Q: What chemical problem does a binder face at this site on the DUF6265 domain-containing protein from Pseudomonadota?

A: The site mixes largely hydrophobic strands with loops where aspartates sit beside greasy side chains. A binder must cover the nonpolar surface without burying charges unpartnered. All structures and binding effects here are a model's presumably reasonable guesses, not measurements.

Q: Here is the target: MRRTLLTLGLLTAAGVSAAPPAASDLAPLAWLAGCWARDGADAGSGEQWSTPAGGTMFGIGRTVKGGRTVGFEFMQLRRQDDGALAFIAWPGGQDRTAFRAIRISAEEARFENLDNDFPQRVIYRRDGDTRLLARIEGAIGDPGKAVDFPMTRVACDTAPLPR

And the starting 89-residue minibinder: PYGGSSPQPVDTPAGQQRFADRFRELVRFLDALLANPGSDPKDAQRVFNILEKYARKARANPALRKLMPPEATAAVMADLKRRLDRFLQ

The two are predicted to dock like this:
């Protein structure tokens, strides 16, 4: 029975996302902001993240192989309508998939969606101010499967991505 | 991070085959879980939920009709659902 959602939802349906979480809700994730080059990958591969603003951080990911972009992803860190902090992945040519935060600390953010086939976990862990380990994991159906994406901080405005 | 997505029902024959193959792989995985009384009931339920997503996407995509015929796919899901319900009791 959905007894209260419709009346309260109508008050917020003015077309303004007027009450996203404050930027302080994302403060533990602010270290992720900036540009990151993927270690050992073709130049141009990596992630770029905005600073927190309006209760949201926006990210983009790119994979370059043989001088060509072969994959990309739009990402968000934000609170969902039910109040949960989430990592929202939108890979090129695919639907959005949301992963709920299951642990947020000063050094690590862990997100999970056990209803997704793969990955079921997305993890960002900092190593100081200049290194990042991004990791995706399976659980159900793919136990032990993990892919690591170690990255090094780079200046966002130093050079264009290589061809 | 990029590269972690499940197979998608794309319009290419290879993509359709990968999607259907993963569905069958997950069916076999759930079969094994349900055949083992020691399996975690939460794991069985989660794999079933993933399979429901595959079946729904296949039903919505006519290009998958040959590899995942709607009646046969529905029969597989109904059988798994009955077995899952028994396993969870």
């Amino acid at each position: 029975m959905r007894r209260t959602l419709l009346t309260l939802g109508l008050l917020t349906a003015a077309g303004v996302s007027a009450a996203p979480p404050a930027a302080s809700d994302l403060a533990p994730l602010a270290w992720l902001a900036g540009c990151w080059a993927r270690d050992g990958a073709d130049a141009g591969s990596g992630e770029q993240w905005s600073t927190p603003a309006g209760g949201t951080m926006f990210g983009i990911g790119r994979t370059v192989k043989g001088g060509r972009t072969v994959g990309f992803e739009f990402m968000q860190l934000r609170r969902q309508d039910d109040g949960a902090l989430a990592f929202i992945a939108w890979p090129g040519g695919q639907d959005r998939t949301a992963f709920r935060a299951i642990r947020i600390s000063a050094e690590e953010a862990r997100f999970e969606n056990l209803d997704n086939d793969f990955p079921q976990r997305v993890i960002y862990r900092r190593d100081g101010d200049t290194r990042l380990l991004a990791r995706i994991e399976g659980a159900i159906g793919d136990p032990g499967k993990a892919v690591d994406f170690p990255m090094t901080r780079v200046a966002c405005d130093t050079a264009p991505l290589p061809r | 991070p990029y590269g972690g997505s499940s197979p998608q029902p794309v319009d290419t024959p290879a993509g359709q085959q990968r999607f259907a193959d993963r569905f069958r792989e997950l069916v076999r995985f759930l079969d094994a879980l349900l055949a083992n009384p020691g399996s975690d009931p939460k794991d069985a339920q989660r794999v079933f939920n993933i399979l429901e997503k595959y079946a729904r996407k296949a039903r919505a995509n006519p290009a998958l009709r040959k590899l995942m015929p709607p009646e046969a796919t529905a029969a597989v899901m109904a059988d798994l659902k009955r077995r899952l319900d028994r396993f969870l009791q």

How do they meet?

A: The binder's N-terminal loop reaches the target's strands and Gln94, while its first two helices meet the target loops carrying Asp117 and Ile140. Each step changes the parent, meaning the best binder so far.

Q: Tell me whether the Pro1Lys+Tyr2Leu variant gains or loses affinity.

A: Neither; predicted affinity is about unchanged, so the parent stays. Lys1 trades much of proline's hydrophobic contact for a salt bridge to target Glu47. Leu2 keeps the backbone hydrogen bond to target Glu73, which needs no particular side chain.

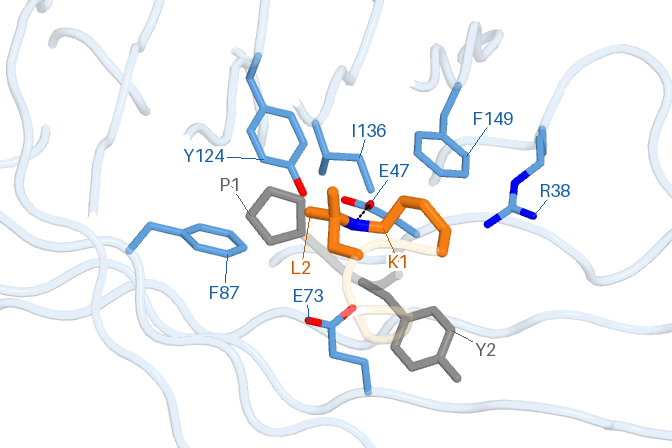
Pro1Lys+Tyr2Leu, superposed near target Glu47, Glu73 and Phe149, with old side chains gray, new ones orange and target residues blue. Each close-up shows one of several predicted models, with close polar atoms joined by dashes; only those that persist from model to model count as bonds in the text.

Q: After Arg22Tyr+Asp43Asn, how well does this binder bind?

A: Probably far less well; no reliable pose emerges. In the parent, Arg22 on helix 1 forms salt bridges with target Asp117 and Asp142, and Asp43 on helix 2 touches target Ile140. Tyrosine cannot replace that positive charge, though either change could be responsible.

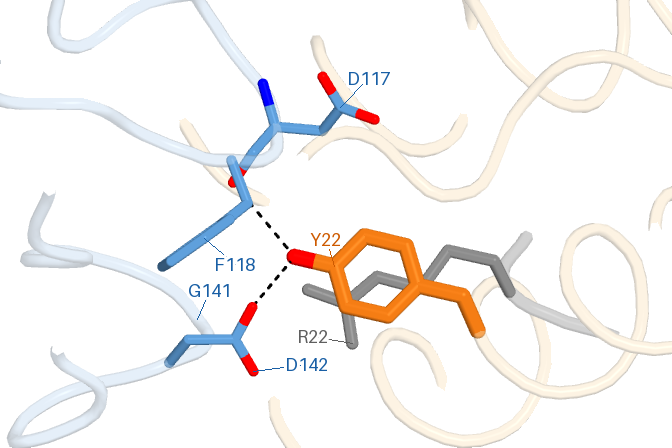
Arg22Tyr beside target Asp117 and Asp142.

Q: If we introduced Tyr2Asn+Arg22Leu, should we expect improvement?

A: No, expect a steep decline, with the binder's placement uncertain. Asn2 could in principle keep the backbone bond to target Glu73, whereas Leu22 offers the aspartates no charge, making it the likelier cause.

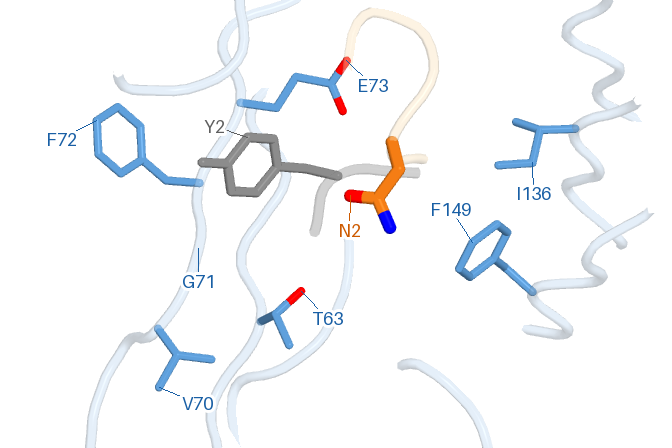
Tyr2Asn near target Glu73 and Ile136.

Q: Does Gln8Asn+Arg22Asp gain or lose affinity?

A: It is predicted to lose heavily, and the model cannot settle on a complex. Asn8 shortens the side chain that hydrogen-bonded to target Gln94, while Asp22 would presumably repel the aspartates that arginine attracted.

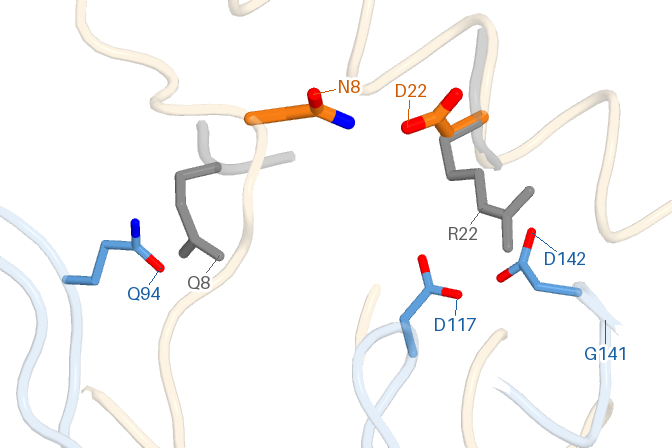
Gln8Asn+Arg22Asp laid onto the parent's pose, near target Gln94, Asp117 and Asp142.

Q: How well does it bind after Tyr2Leu+Ser6Lys?

A: Probably about as well as before. Leu2 settles against target Ala89, Pro91, Phe99 and Pro119. Lys6 gives up serine's contacts with target Asp117 and Phe118 and only grazes Gln94. Gain and loss may cancel, and the parent stays.

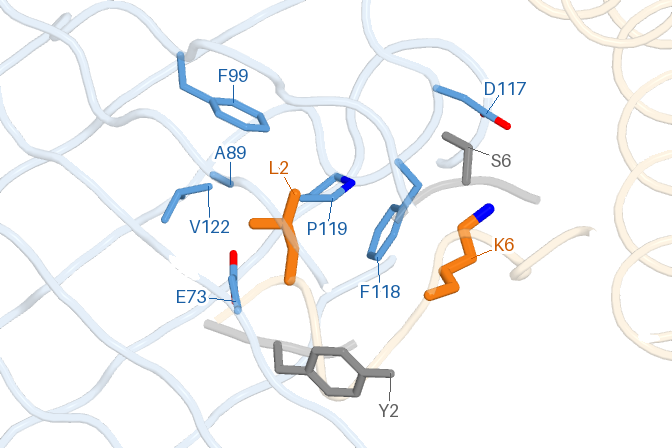
Tyr2Leu+Ser6Lys with target Ala89, Phe99, Phe118 and Pro119.

Q: Should we expect Arg22Tyr+Tyr54Gln to help?

A: No, expect a large decline and no dependable pose. Besides removing Arg22's charge, this replaces the helix 2 tyrosine that lay against target Asp117 and hydrogen-bonded to it. That aspartate may be left poorly partnered.

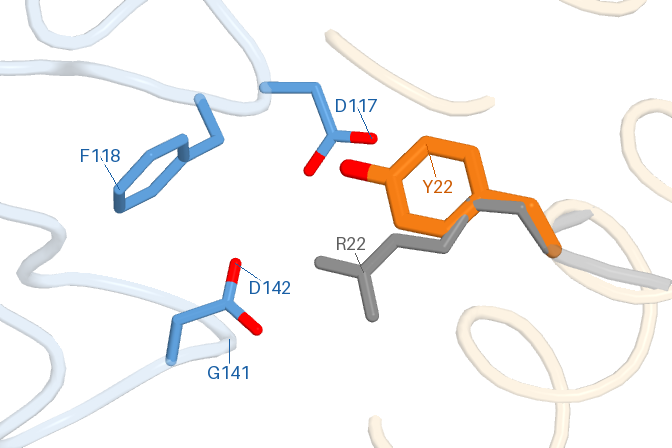
Arg22Tyr laid onto the parent's pose, near target Asp117 and Asp142.

Q: Tell me whether Arg22Phe+Arg46Leu gains or loses affinity.

A: It loses a great deal in the prediction, which cannot place the binder with confidence. Arg46 on helix 2 lay against target Leu114 and Ile140, which leucine might also manage, but both changes strip positive charge from beside acidic loops.

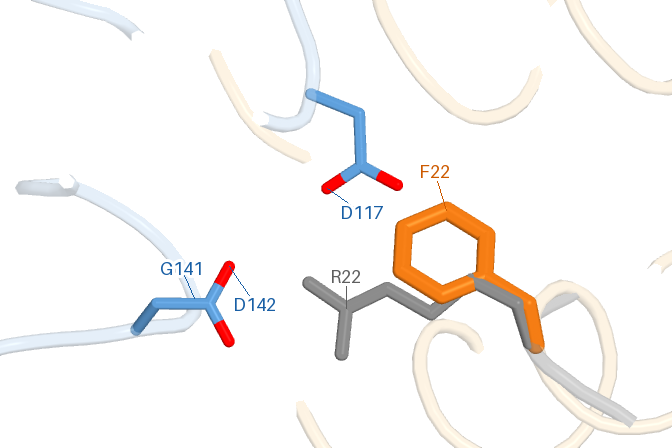
Arg22Phe laid onto the parent's pose, by target Asp117 and Asp142.

Q: After Ser5Ala+Gln8Met, how well does it bind?

A: Probably better, and this becomes the parent. Both old side chains hydrogen-bonded to target Gln94. Now Ala5 rests on target Phe118, Met8 finds no lasting partner, and the binder's Ser6 and Gly3 backbone take over bonding to Gln94. The loop seems to rearrange, adding nonpolar contact while keeping that amide satisfied.

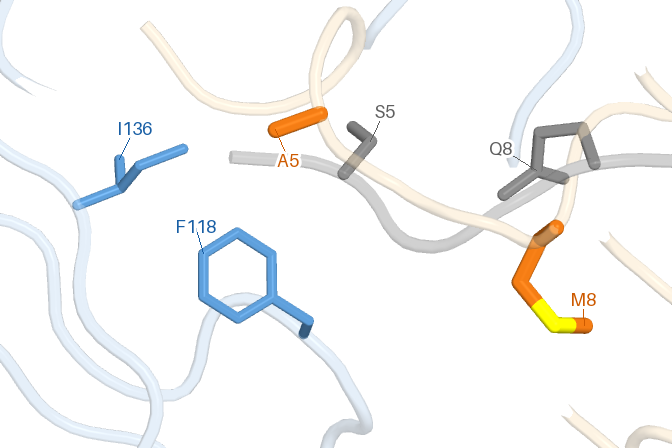
Ser5Ala+Gln8Met, old and new superposed, with target Phe118 and Ile136.

Q: If we introduced Gly4Val+Ser6Asn+Asp43Gln, should the binder improve?

A: Yes, improvement is expected, and all three carry forward. Val4 reaches target Phe149, where glycine had no side chain to offer. Asn6 touches target Gln94 without serine's hydrogen bond, and Gln43 leaves target Ile140. The binder's Leu26 and Phe29 now cover Ile140, and Arg22 bonds to its backbone while releasing target Asp142. Better hydrophobic burial is plausible, but no change earns the credit alone.

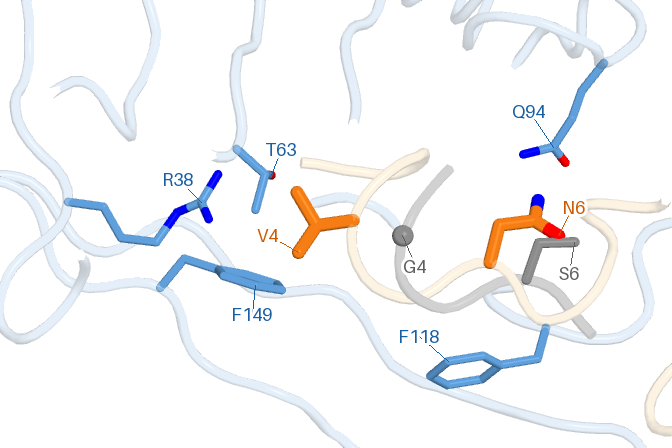
Gly4Val+Ser6Asn near target Phe149 and Gln94.

Q: Does Tyr2Ile+Phe29Trp+Tyr54Leu gain or lose affinity?

A: It loses predicted affinity. In this parent, Tyr2 fills the target patch around Phe99 and hydrogen-bonds to Thr97; Ile2 keeps the patch but not that bond. Trp29 still covers target Ile140 and Gly141, while Leu54 loses target Asp117. The binder's Arg22 and Leu26 also let go of Ile140, so several losses may add up.

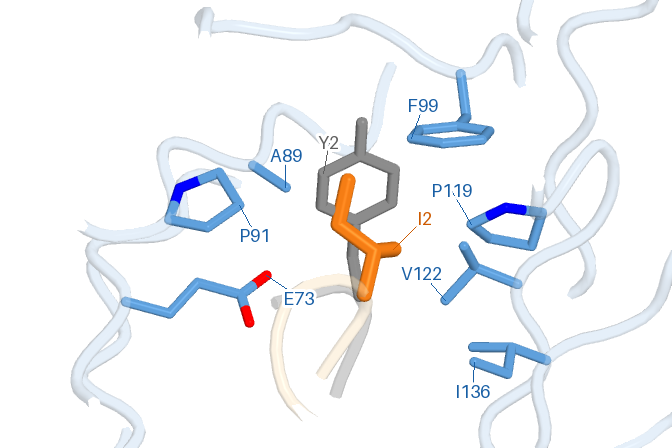
Tyr2Ile among target Ala89, Pro91, Phe99 and Pro119.

Q: How does binding fare after Tyr2Lys+Phe29Lys?

A: Probably much worse, and the pose shifts. Lys2 leaves the hydrophobic patch and ends up near the like charge of target Lys65. Lys29 keeps target Gly141 but loses Ile140. Charged side chains seem poor substitutes on these nonpolar surfaces.

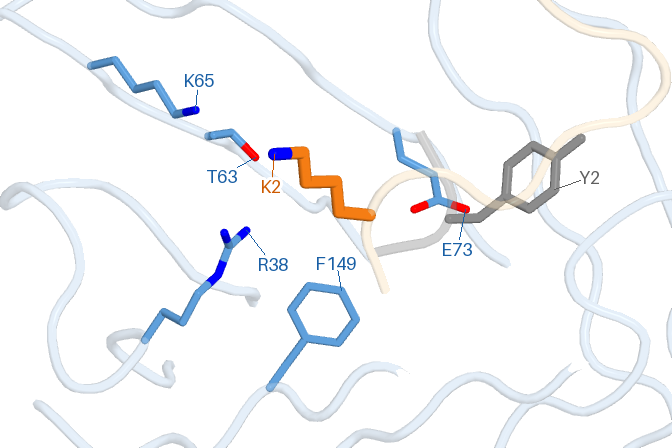
Tyr2Lys, old and new superposed, near target Lys65 and Phe149.

Q: Should we expect improvement from Pro1Leu+Arg22Lys+Ile50Gln?

A: No, expect a severe decline, without a trustworthy pose. Pro1 sat against target Tyr124 and Phe149, and Ile50 spanned target Asp115 to Asp117 and Ile140. Lys22 keeps the charge but may fail to bridge Asp117 and the Ile140 backbone as arginine's branched tip does. The three effects cannot be separated.

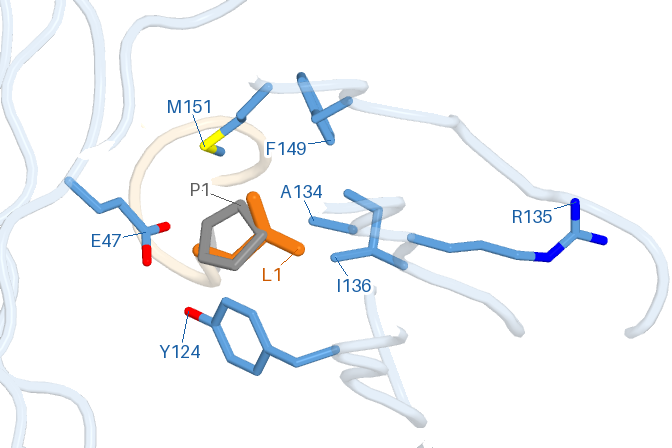
Pro1Leu by target Tyr124, Ala134 and Phe149.

Q: Tell me whether Tyr2Ile+Val4Trp gains or loses affinity.

A: Neither, by prediction, so the parent stays. Ile2 again covers the hydrophobic patch without bonding to target Thr97, and Trp4 adds target Val147 to Phe149. Both positions appear to tolerate nonpolar side chains of different sizes.

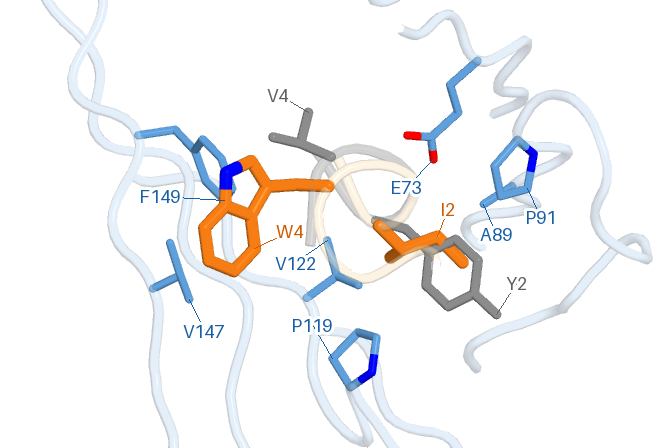
Tyr2Ile+Val4Trp with target Pro91, Pro119, Val147 and Phe149.

Q: After Pro7Phe+Arg46Phe, how well does it bind?

A: Probably far less well. Phe7 holds no contact where proline brushed target Phe118. Phe46 touches the target but forfeits arginine's salt bridge to Asp115 and hydrogen bond to the Leu114 backbone. The binder's Val47, Ile50 and Lys53 lose contacts too, suggesting that helix 2 loosens.

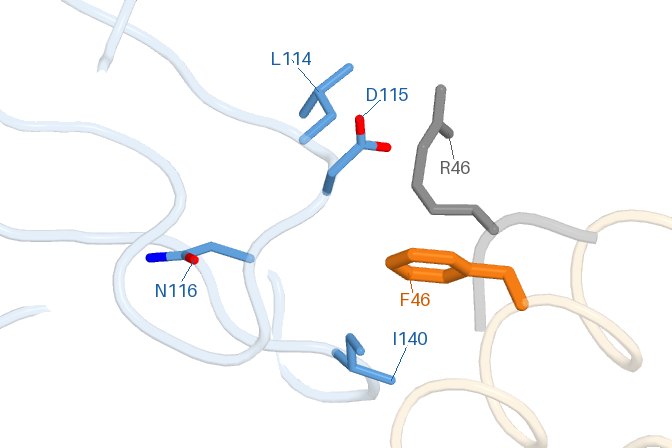
Arg46Phe beside target Leu114, Asp115 and Ile140.

Q: If we introduced Pro9Asn+Pro70Asp, should we expect improvement?

A: Yes, improvement is expected, making this the parent. Asn9 skims target Gln94 just as proline did, and position 70, on helix 4, stays off the interface. The binder's Lys57 gains a hydrogen bond to the backbone of target Gly93, but the changed residues' own contacts don't explain the gain.

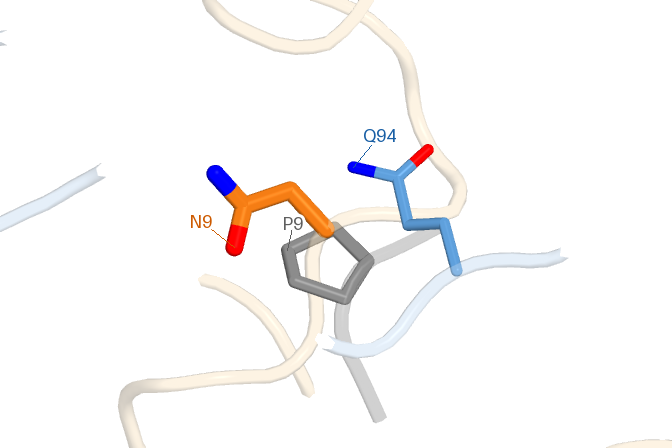
Pro9Asn near target Gln94.

Q: Does Met8Leu+Arg22Leu gain or lose affinity?

A: It is predicted to lose a lot. Met8 touches target Gln94 in this parent, and so does Leu8. Leu22 abandons both target Asp117 and the Ile140 backbone, and the binder's Leu26 comes away too. That points to position 22.

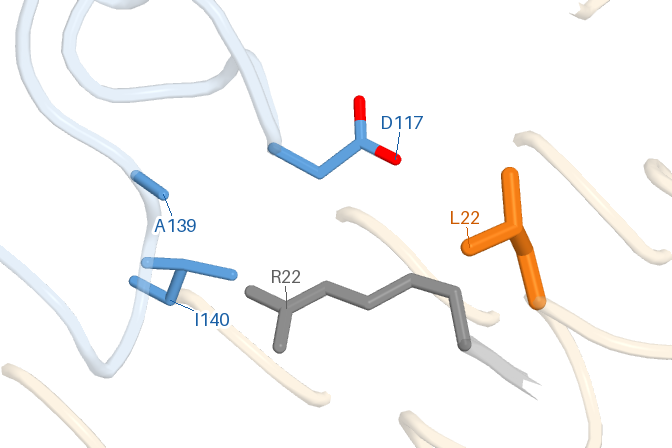
Arg22Leu with target Asp117, Ala139 and Ile140.

Q: How well does it bind after Arg22Ile+Tyr54Leu?

A: Probably much less well. Ile22 makes no sustained contact, and Leu54 touches target Asp117 but cannot hydrogen-bond to it. The aspartate thus loses both polar partners, a likely cost, and the binder's N-terminal loop rearranges.

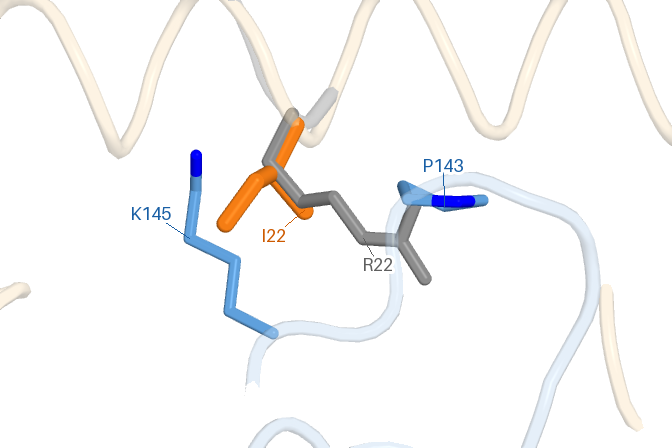
Arg22Ile, old and new superposed, near target Pro143 and Lys145.

Q: Should we expect Pro7Phe+Met8Glu to help?

A: Yes, a gain is expected, and both changes are kept. Phe7 retains proline's contact with target Phe118 and extends to Asp117, while Glu8 stays against target Gln94. The larger ring may cover more surface. Its success in this company suggests that the earlier decline owed more to Arg46Phe, though the parent differs too.

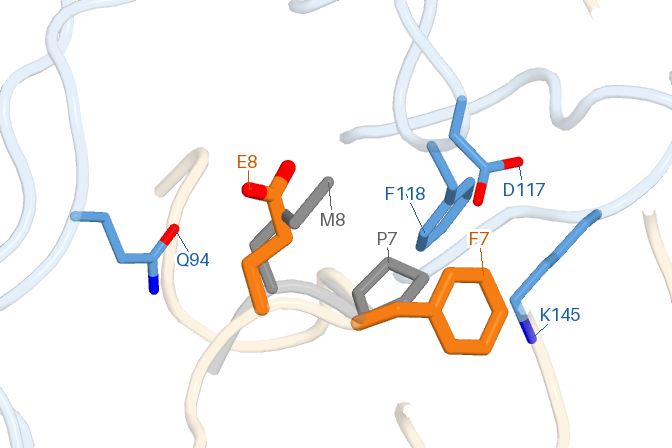
Pro7Phe+Met8Glu with target Gln94, Asp117 and Phe118.

Q: Which design is best overall?

A: That last variant, predicted to bind far better than the start, with a confidently modelled interface. It carries Gly4Val+Ser5Ala+Ser6Asn+Pro7Phe+Gln8Glu+Pro9Asn+Asp43Gln+Pro70Asp.

Its sequence is: PYGVANFENVDTPAGQQRFADRFRELVRFLDALLANPGSDPKQAQRVFNILEKYARKARANPALRKLMPDEATAAVMADLKRRLDRFLQ

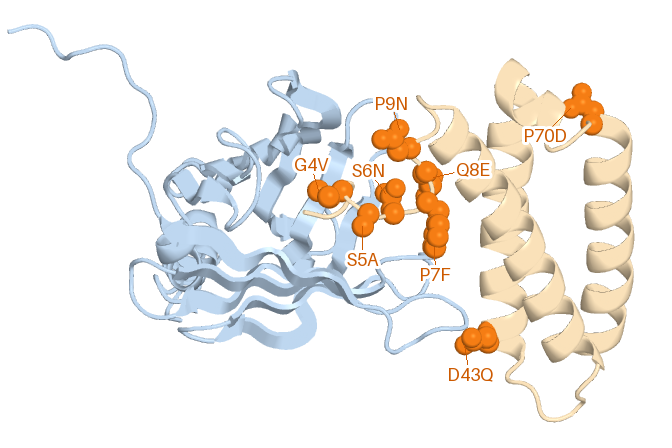
The final complex, target pale blue and binder pale orange, with side chains that differ from the start as orange spheres.

Q: What does this target want from a binder?

A: The predictions favor polar partners for its acidic loop. Binder Arg22 links target Asp117 to the Ile140 backbone, and every variant replacing it falls sharply, even with lysine, although it is never changed alone. Binder Tyr54 also hydrogen-bonds to Asp117, and Arg46 pairs with target Asp115. Beside them, the binder's hydrophobic Leu26, Phe29, Val47 and Ile50 surround target Ile140.

The N-terminal loop has more freedom. The predictions favor nonpolar side chains at binder position 2 for the target's Phe99 patch, at 4 for Phe149 and at 7 for Phe118, with Pro1 against target Tyr124 and a hydrogen-bonding residue such as Asn6 for target Gln94. They argue against replacing either interface arginine, removing Tyr54's hydroxyl, or putting lysine at both 2 and 29, where aromatic rings cover nonpolar surface.